User: What surface does the binder cover on this target, an AhpC/TSA family protein?

Target sequence: MKKYSIIFIFLLTIIACNKRKLSEDEEHLNMYFNEKQHTDLSKLNNYFIVVISGNCGSCTEKTIKFLKQLGDRKNYKFSDYKKIVIIPRNNSEVLDSMKNTNIEFIVDEGFELEKYGVNFQRNAFFEFKKSQLFYKDWLYLDNVDTISKKYGFILK

Starting binder: DELFRLLMRYVRNGGLPRDLRQVKREFRRDYRSRRAQRVFDEFAEGANGYVARFREYYPDTPENRRRIRRVMRRNLRRFLQYLRDRGIQ

Modelled complex:
Amino acid sequence: MKKYSIIFIFLLTIIACNKRKLSEDEEHLNMYFNEKQHTDLSKLNNYFIVVISGNCGSCTEKTIKFLKQLGDRKNYKFSDYKKIVIIPRNNSEVLDSMKNTNIEFIVDEGFELEKYGVNFQRNAFFEFKKSQLFYKDWLYLDNVDTISKKYGFILK
Amino acid sequence: DELFRLLMRYVRNGGLPRDLRQVKREFRRDYRSRRAQRVFDEFAEGANGYVARFREYYPDTPENRRRIRRVMRRNLRRFLQYLRDRGIQ
Repeated sequence: MKKYSIIFIFLLTIIACNKRKLSEDEEHLNMYFNEKQHTDLSKLNNYFIVVISGNCGSCTEKTIKFLKQLGDRKNYKFSDYKKIVIIPRNNSEVLDSMKNTNIEFIVDEGFELEKYGVNFQRNAFFEFKKSQLFYKDWLYLDNVDTISKKYGFILK
Repeated sequence: DELFRLLMRYVRNGGLPRDLRQVKREFRRDYRSRRAQRVFDEFAEGANGYVARFREYYPDTPENRRRIRRVMRRNLRRFLQYLRDRGIQ
């Protein structure tokens, strides 16, 4: 009995240590979605989150082209990924341009992302695999092409 | 820490061209390439836009000024890490 209790405590410690390696961004996104969007991200498996900050027009234009390709593609490697885009306010032109895609849009009314530390002054890209943050990057004009190629697109 | 001080002046004054020239001059001390300058221009535009938007939602209080400063310092640190990770200089 003592031996099994020690092993159990040790296993719990290992599990806790592994969870402490979750990124700060992952934790903040989970909190934001749970509290402000009433969505439990842990129930999603493989997905993308793109945050459009609304603070830079030129870099956002190229990000939108990437998002259109991401949402229009079918029967490809990432077709089954859920694609979530957070935008800073209801922008009917952006929403209308992508309404026939499989992208889910969330409007961050009230600047709520700021309260959770996920409001980037730049657009941001997140890939989750098996409910865990696998890859993250800021989306600058400098690197949107590189990210597009990583996910199988060539932007023009 | 001069880069951060100049960045804060730039965003606090609402994005004046002369303030932008000063923060860019400081940035160029360590980052000389055209690529670095283009990415910094995007960063600075975003920083100014963030502060402008923050002020739309939050009153101008000492606490909120500290919040802006804290966010700007973190975002500048993350931006510089972005450059390092990609060998941009």

Model: Mostly loops. The binder's third and fourth helices span the target's Phe111 and Glu114, its Asn119 to Arg122 loop, and its stretch from Asp137 to Asn143. Every structure and every gain, loss or tie described here is computed, not measured.

User: In the binder's third helix, Ala47 grazes target Gln121; in the fourth, Arg86 salt-bridges target Asp137. Do lysine in place of Ala47 and glutamate in place of Arg86 help, hinder or neither?

Model: They hinder greatly, by prediction. No reliable pose emerges. Glutamate may repel Asp137 and lysine may crowd the interface, but their effects can't be separated.

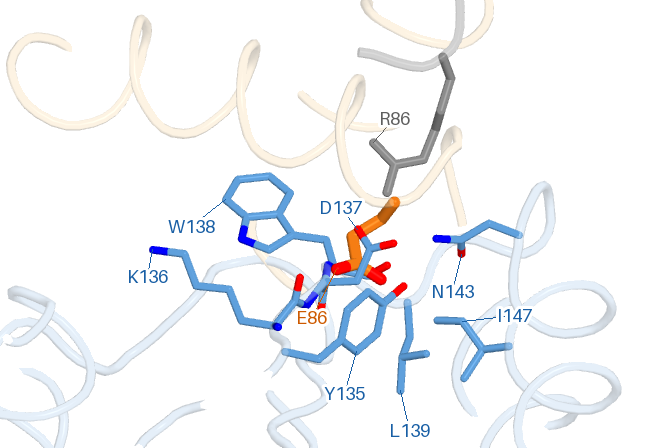
Glutamate in place of Arg86, overlaid on the earlier pose near Asp137, with the old side chain gray, the new orange and target residues blue. These views use one predicted model apiece and draw its polar contacts as dashes; only those that persist from model to model count as bonds in the text.

User: Binder Arg53 touches target Phe111 and hydrogen-bonds to the backbone at Ser53 and Pro88. Should I expect a boost from isoleucine in its place, plus glutamine in place of Arg86?

Model: No, expect a decline. Isoleucine keeps only Phe111, and glutamine loses Asp137. The missing polar contacts are a plausible cause.

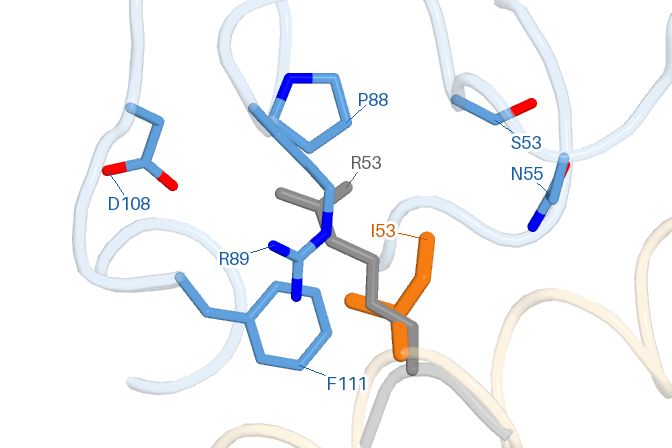
Isoleucine in place of Arg53, near target Ser53, Pro88 and Phe111.

User: Binder Gly46 skims target Asn55 and Gln121, while Arg78 pairs with Asp25 and rests on Trp138. How do serine in place of Gly46 and glutamate in place of Arg78 change affinity?

Model: They raise predicted affinity, and this becomes the working design. Ser46 hydrogen-bonds to target Gln121, and Glu78 to Asn119. Either could contribute, and serine also suits a helix better than glycine.

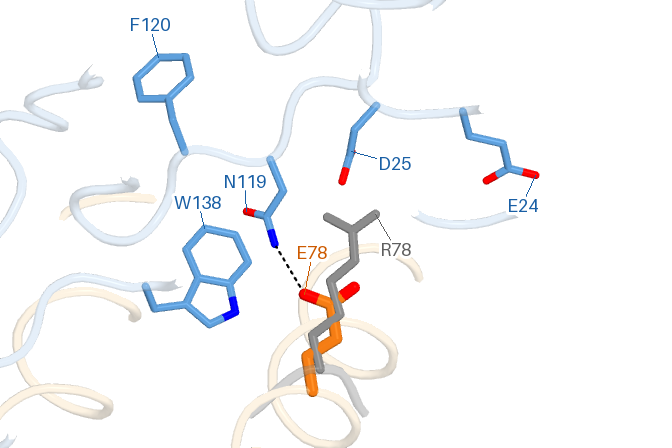
Glutamate in place of Arg78, near target Asp25, Asn119 and Trp138.

User: Binder Phe54 lies against target Phe111. What's your verdict on glycine in its place, with histidine in place of Arg86, Asp137's partner?

Model: A predicted hindrance. Histidine still hydrogen-bonds to Asp137, but glycine loses Phe111. Lost aromatic packing, a looser helix or the missing salt bridge could each matter.

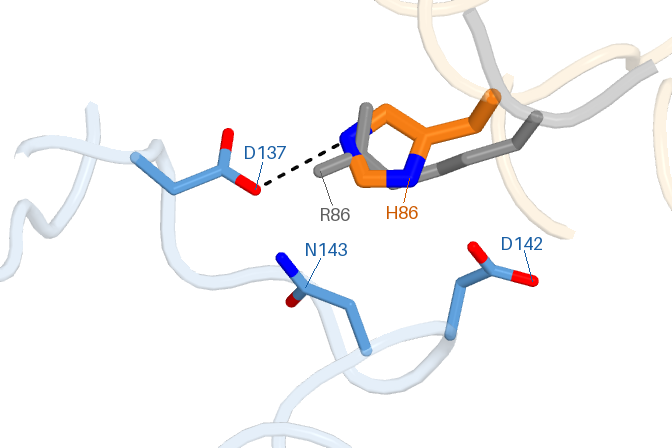
Histidine in place of Arg86, near target Asp137 and Asn143.

User: Binder Glu56 salt-bridges target Arg89, and Arg74 touches Asn119. Should aspartate in place of Glu56 and glutamate in place of Arg74 boost binding?

Model: No, expect about the same, so the working design stays. Neither new residue holds a target contact, suggesting that both old contacts are dispensable.

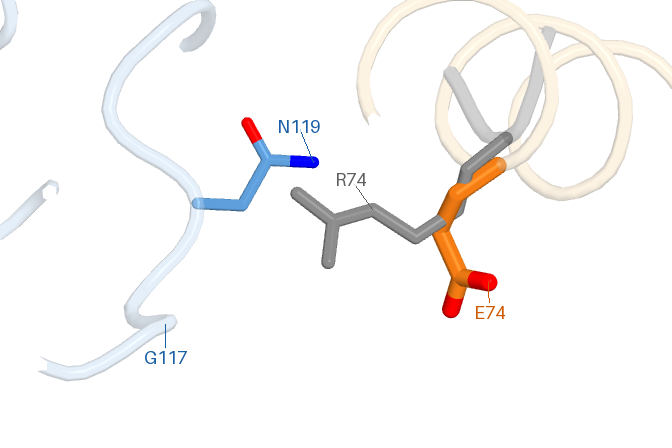
Glutamate in place of Arg74, near target Gly117 and Asn119.

User: Binder Glu42 touches target Cys59 and Tyr140 and hydrogen-bonds to Leu141's backbone; Phe79 also touches Tyr140. How do lysine in place of Glu42 and tyrosine in place of Phe79 affect affinity?

Model: They lower it in the model. Tyr79 keeps Tyr140, but Lys42 abandons Tyr140 and Leu141, bonding to target Ser58. I suspect the charge reversal, since lysine cannot accept a backbone hydrogen bond as glutamate can.

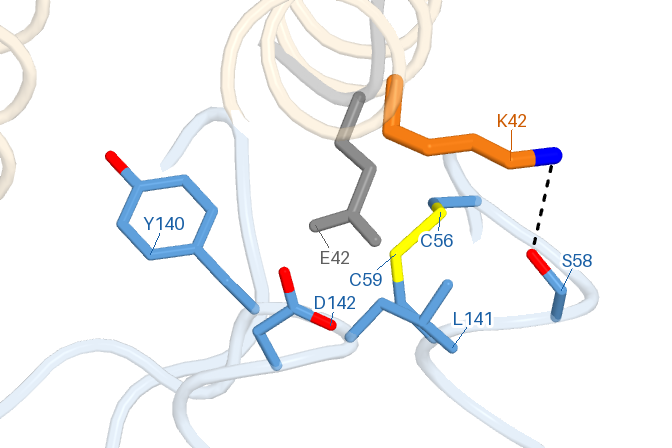
Lysine in place of Glu42, near target Ser58, Cys59 and Leu141.

User: Binder Ser46 hydrogen-bonds to target Gln121. Is glutamate in its place a help, a hindrance or neither?

Model: Neither, by prediction, so serine stays. Glutamate lies against Gln121 and Arg122 without that bond, which is apparently replaceable.

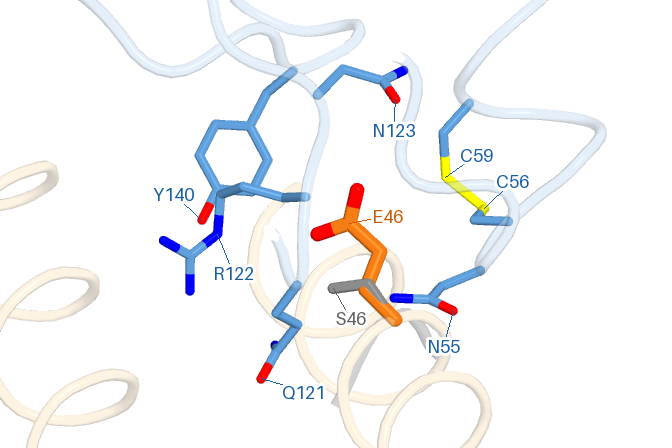
Glutamate in place of Ser46, near target Gln121 and Arg122.

User: Binder Val39 sits against target Tyr140 and Asp142. Should I expect a boost from asparagine in its place, with methionine in place of Ser46?

Model: No, expect weaker binding. Asn39 loses Tyr140. Met46 spreads across target Cys56, Cys59, Gln121 and Arg122, while binder Phe43 loses its backbone bond to Gln121. The extra reach may not repay those losses.

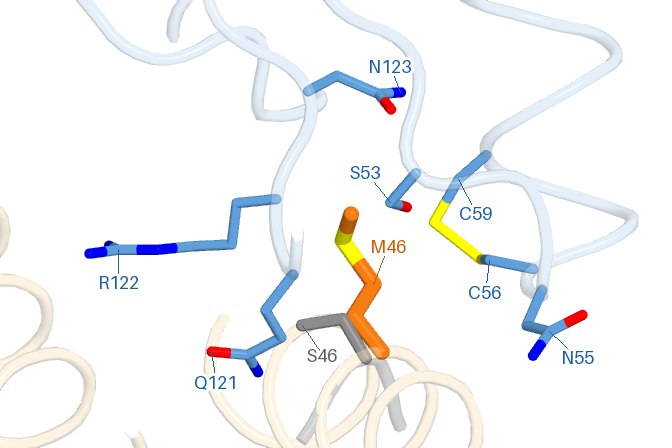
Methionine in place of Ser46, near target Cys56, Cys59 and Gln121.

User: Binder Arg67 and Val71 both brush target Glu114. What do lysine in place of Arg67 and phenylalanine in place of Val71 do to affinity?

Model: Predicted affinity falls. Phe71 meets Glu114, Lys67 holds nothing, and binder Phe43 and Ser46 lose their bonds to Gln121. Perhaps the bulky ring shifts the binder.

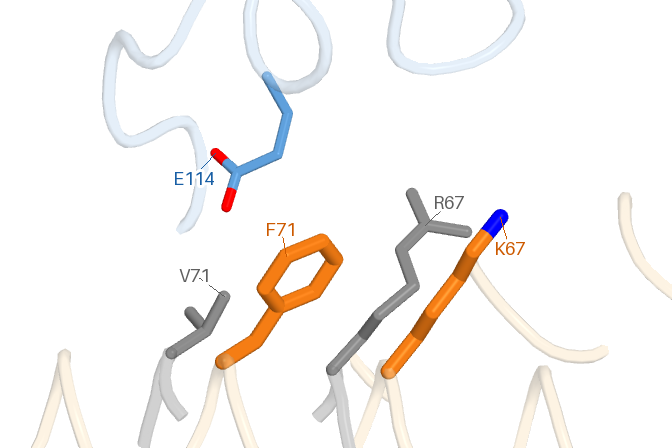
Phenylalanine in place of Val71 and lysine in place of Arg67, near target Glu114.

User: Binder Glu78 hydrogen-bonds to target Asn119. Your verdict on aspartate in its place?

Model: Neutral in the model, so glutamate stays. The shorter acid salt-bridges target Lys21 instead, apparently an even trade.

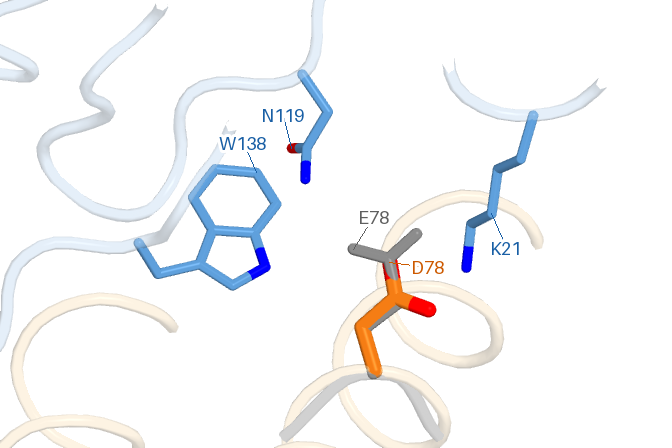
Aspartate in place of Glu78, near target Lys21 and Asn119.

User: Binder Phe4, in the first helix, has no stable target contact; Phe43 bonds to Gln121 through its backbone. Should leucine in place of Phe4 and tyrosine in place of Phe43 boost binding?

Model: No, expect little change, and neither is kept. Leu4 makes no contact either, and Tyr43 rests against Gln121. Exchanging similar rings probably disturbs little.

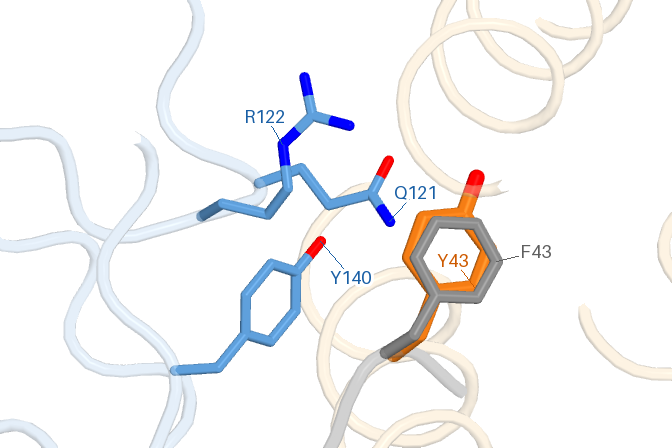
Tyrosine in place of Phe43, near target Gln121, Arg122 and Tyr140.

User: Binder Arg53 touches target Phe111 and bonds to the target's Ser53 backbone. How does glutamine in its place change affinity?

Model: It raises predicted affinity and joins the working design. Glutamine keeps both contacts and adds a hydrogen bond to target Asn55, while binder Glu42 and Ser46 gain bonds to Arg122. Its amide can donate and accept hydrogen bonds, and shedding positive charge near target Arg89 may also help.

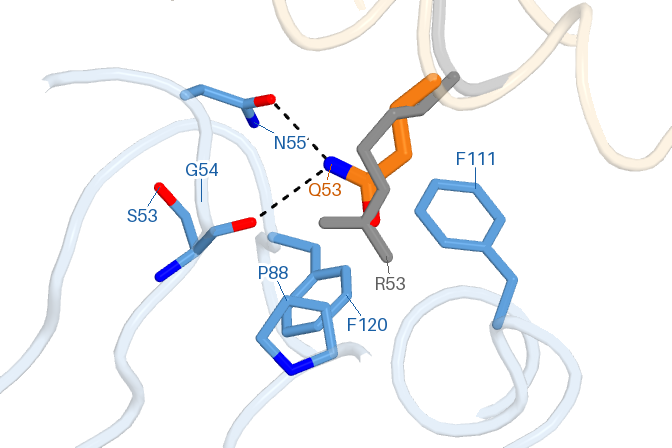
Glutamine in place of Arg53, near target Ser53, Asn55 and Phe111.

User: Binder Glu42 now bonds to target Arg122 and Leu141, and Ser46 to Gln121 and Arg122. Do phenylalanine in place of Glu42 and tyrosine in place of Ser46 help or hinder?

Model: They are predicted to hinder. Tyr46 reaches widely, bonding to target Asn123 and Leu139, but Phe42 forfeits glutamate's bonds and binder Phe43 leaves Gln121. Two added rings may crowd this polar patch.

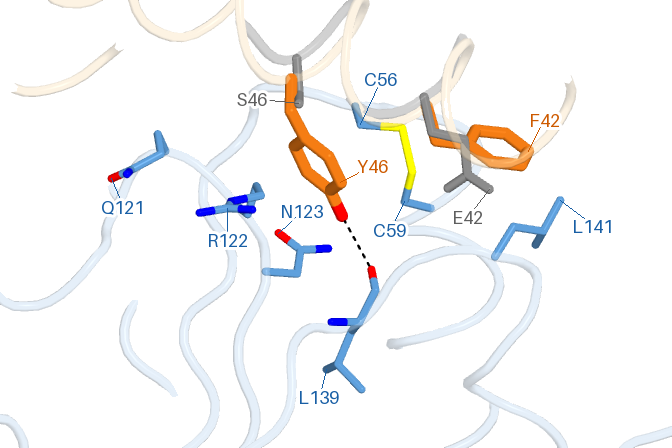
Tyrosine in place of Ser46 and phenylalanine in place of Glu42, near target Cys59, Arg122 and Leu141.

User: Binder Arg74 now only grazes target Gly117 and Asn119. Should I expect a boost from threonine in its place?

Model: No, expect a decline. Threonine holds no contact, but neither did glutamate in an earlier neutral design, so that explains little. Threonine's branched side chain may suit the helix poorly.

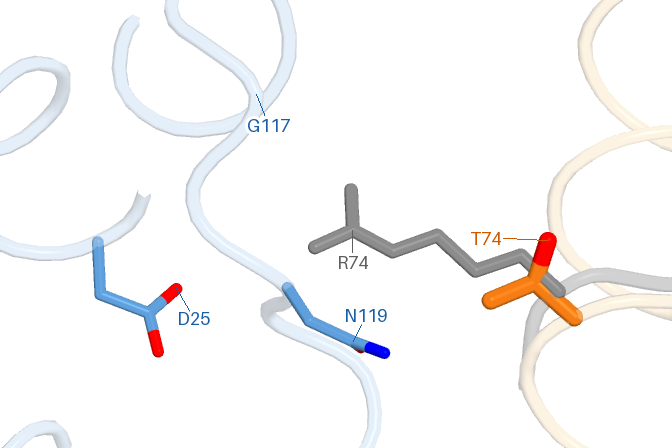
Threonine in place of Arg74, near target Gly117 and Asn119.

User: Binder Tyr50 touches target Phe111 and Gln121 and hydrogen-bonds to Glu114 and Asn55. How does leucine in its place, with phenylalanine in place of Glu42, change affinity?

Model: Predicted affinity drops sharply. Leu50 touches only Phe120 and Gln121, and Phe42 packs against Trp138 and Tyr140 without glutamate's bonds. Stripping polar anchors from both sites is the likely cost.

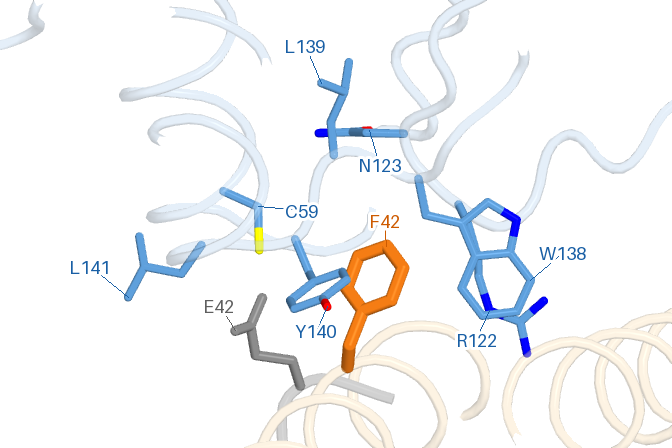
Phenylalanine in place of Glu42, near target Arg122, Trp138 and Tyr140.

User: Binder Val39 meets target Tyr140 and Asp142, and Phe54 meets Phe111. Your verdict on alanine in place of Val39 and asparagine in place of Phe54?

Model: A large predicted hindrance. Ala39 loses both partners, and Asn54 only skims Phe111 and Glu114. The design probably suffers from losing nonpolar packing against two target rings at once.

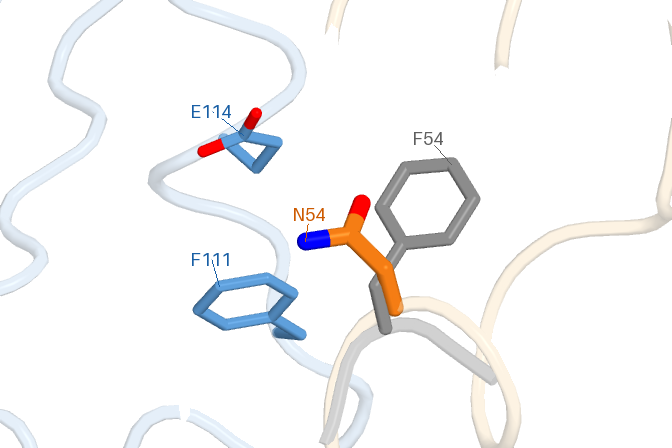
Asparagine in place of Phe54, near target Phe111 and Glu114.

User: Binder Tyr82 touches target Tyr140 and Asn143 and hydrogen-bonds to Asp142. Should arginine in its place boost binding?

Model: No, expect a decline. Arginine salt-bridges Asp142, but binder Arg35 loses its own bridge there and Val39 loses its contacts. The new charge also approaches target Arg122, so repulsion may contribute.

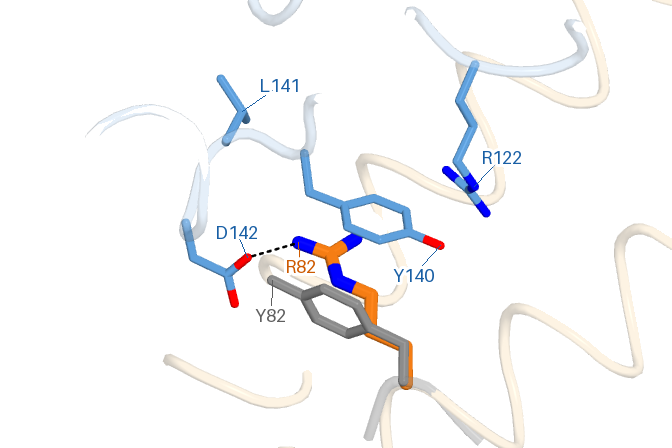
Arginine in place of Tyr82, with the old binder overlaid on the new pose, near target Arg122, Tyr140 and Asp142.

User: Binder Asp30, in the second helix, has no stable target contact; Phe43 touches Gln121 and Trp138. How do arginine in place of Asp30 and aspartate in place of Phe43 change affinity?

Model: They raise predicted affinity, and both are kept. Asp43 hydrogen-bonds to target Gln121 and Tyr140 and salt-bridges Arg122, which binder Glu42 releases. Arg30 makes no contact, so aspartate's polar fit seems the likelier cause, though it is never tried alone.

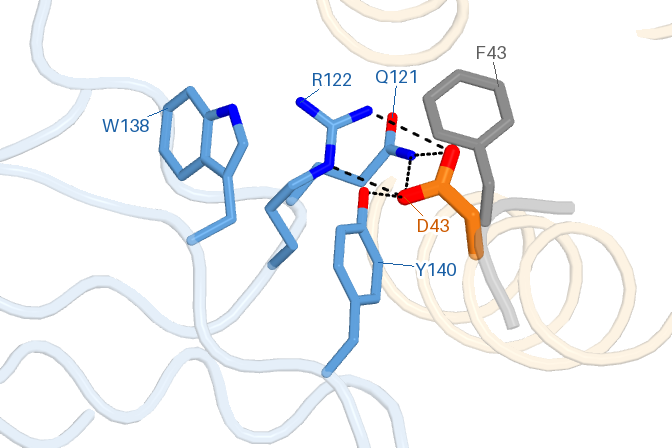
Aspartate in place of Phe43, near target Gln121, Arg122 and Tyr140.

User: Which design is best overall?

Model: That one, carrying Arg30, Asp43, Ser46, Gln53 and Glu78. It is predicted to bind far better than the start, with a confidently modelled interface.

Final binder: DELFRLLMRYVRNGGLPRDLRQVKREFRRRYRSRRAQRVFDEDAESANGYVAQFREYYPDTPENRRRIRRVMRRNLREFLQYLRDRGIQ

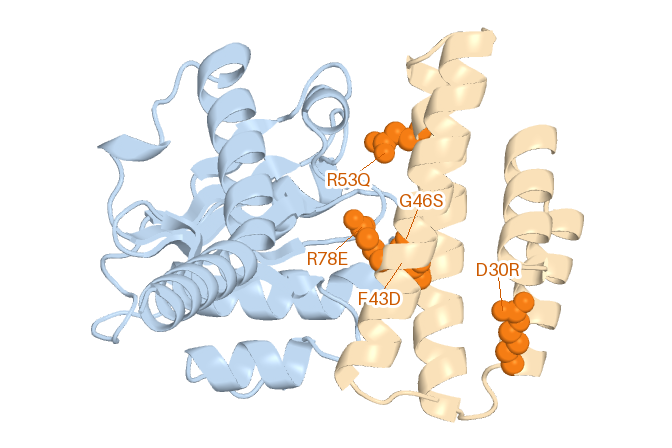
The final complex, with the target pale blue, the binder pale orange and side chains differing from the start as orange spheres.

User: What does this target want from a binder?

Model: The predictions favor a polar center flanked by nonpolar packing. Around target Asn119, Gln121 and Arg122, they favor acids at binder positions 43 and 78 and serine or glutamate at 46, with Glu42 bonding to Leu141's backbone.

On one flank, they favor binder Tyr50 and Phe54 against target Phe111, with neutral, polar Gln53 alongside. On the other, they favor binder Val39 and Tyr82 against Tyr140, and Arg35 and Arg86 paired with target Asp142 and Asp137.

They disfavor arginine at binder position 82 and threonine at 74. Less certainly, because these substitutions come in pairs, they discourage replacing Glu42 or Arg86, putting methionine or tyrosine at 46, and giving up the packing at 39, 50 or 54.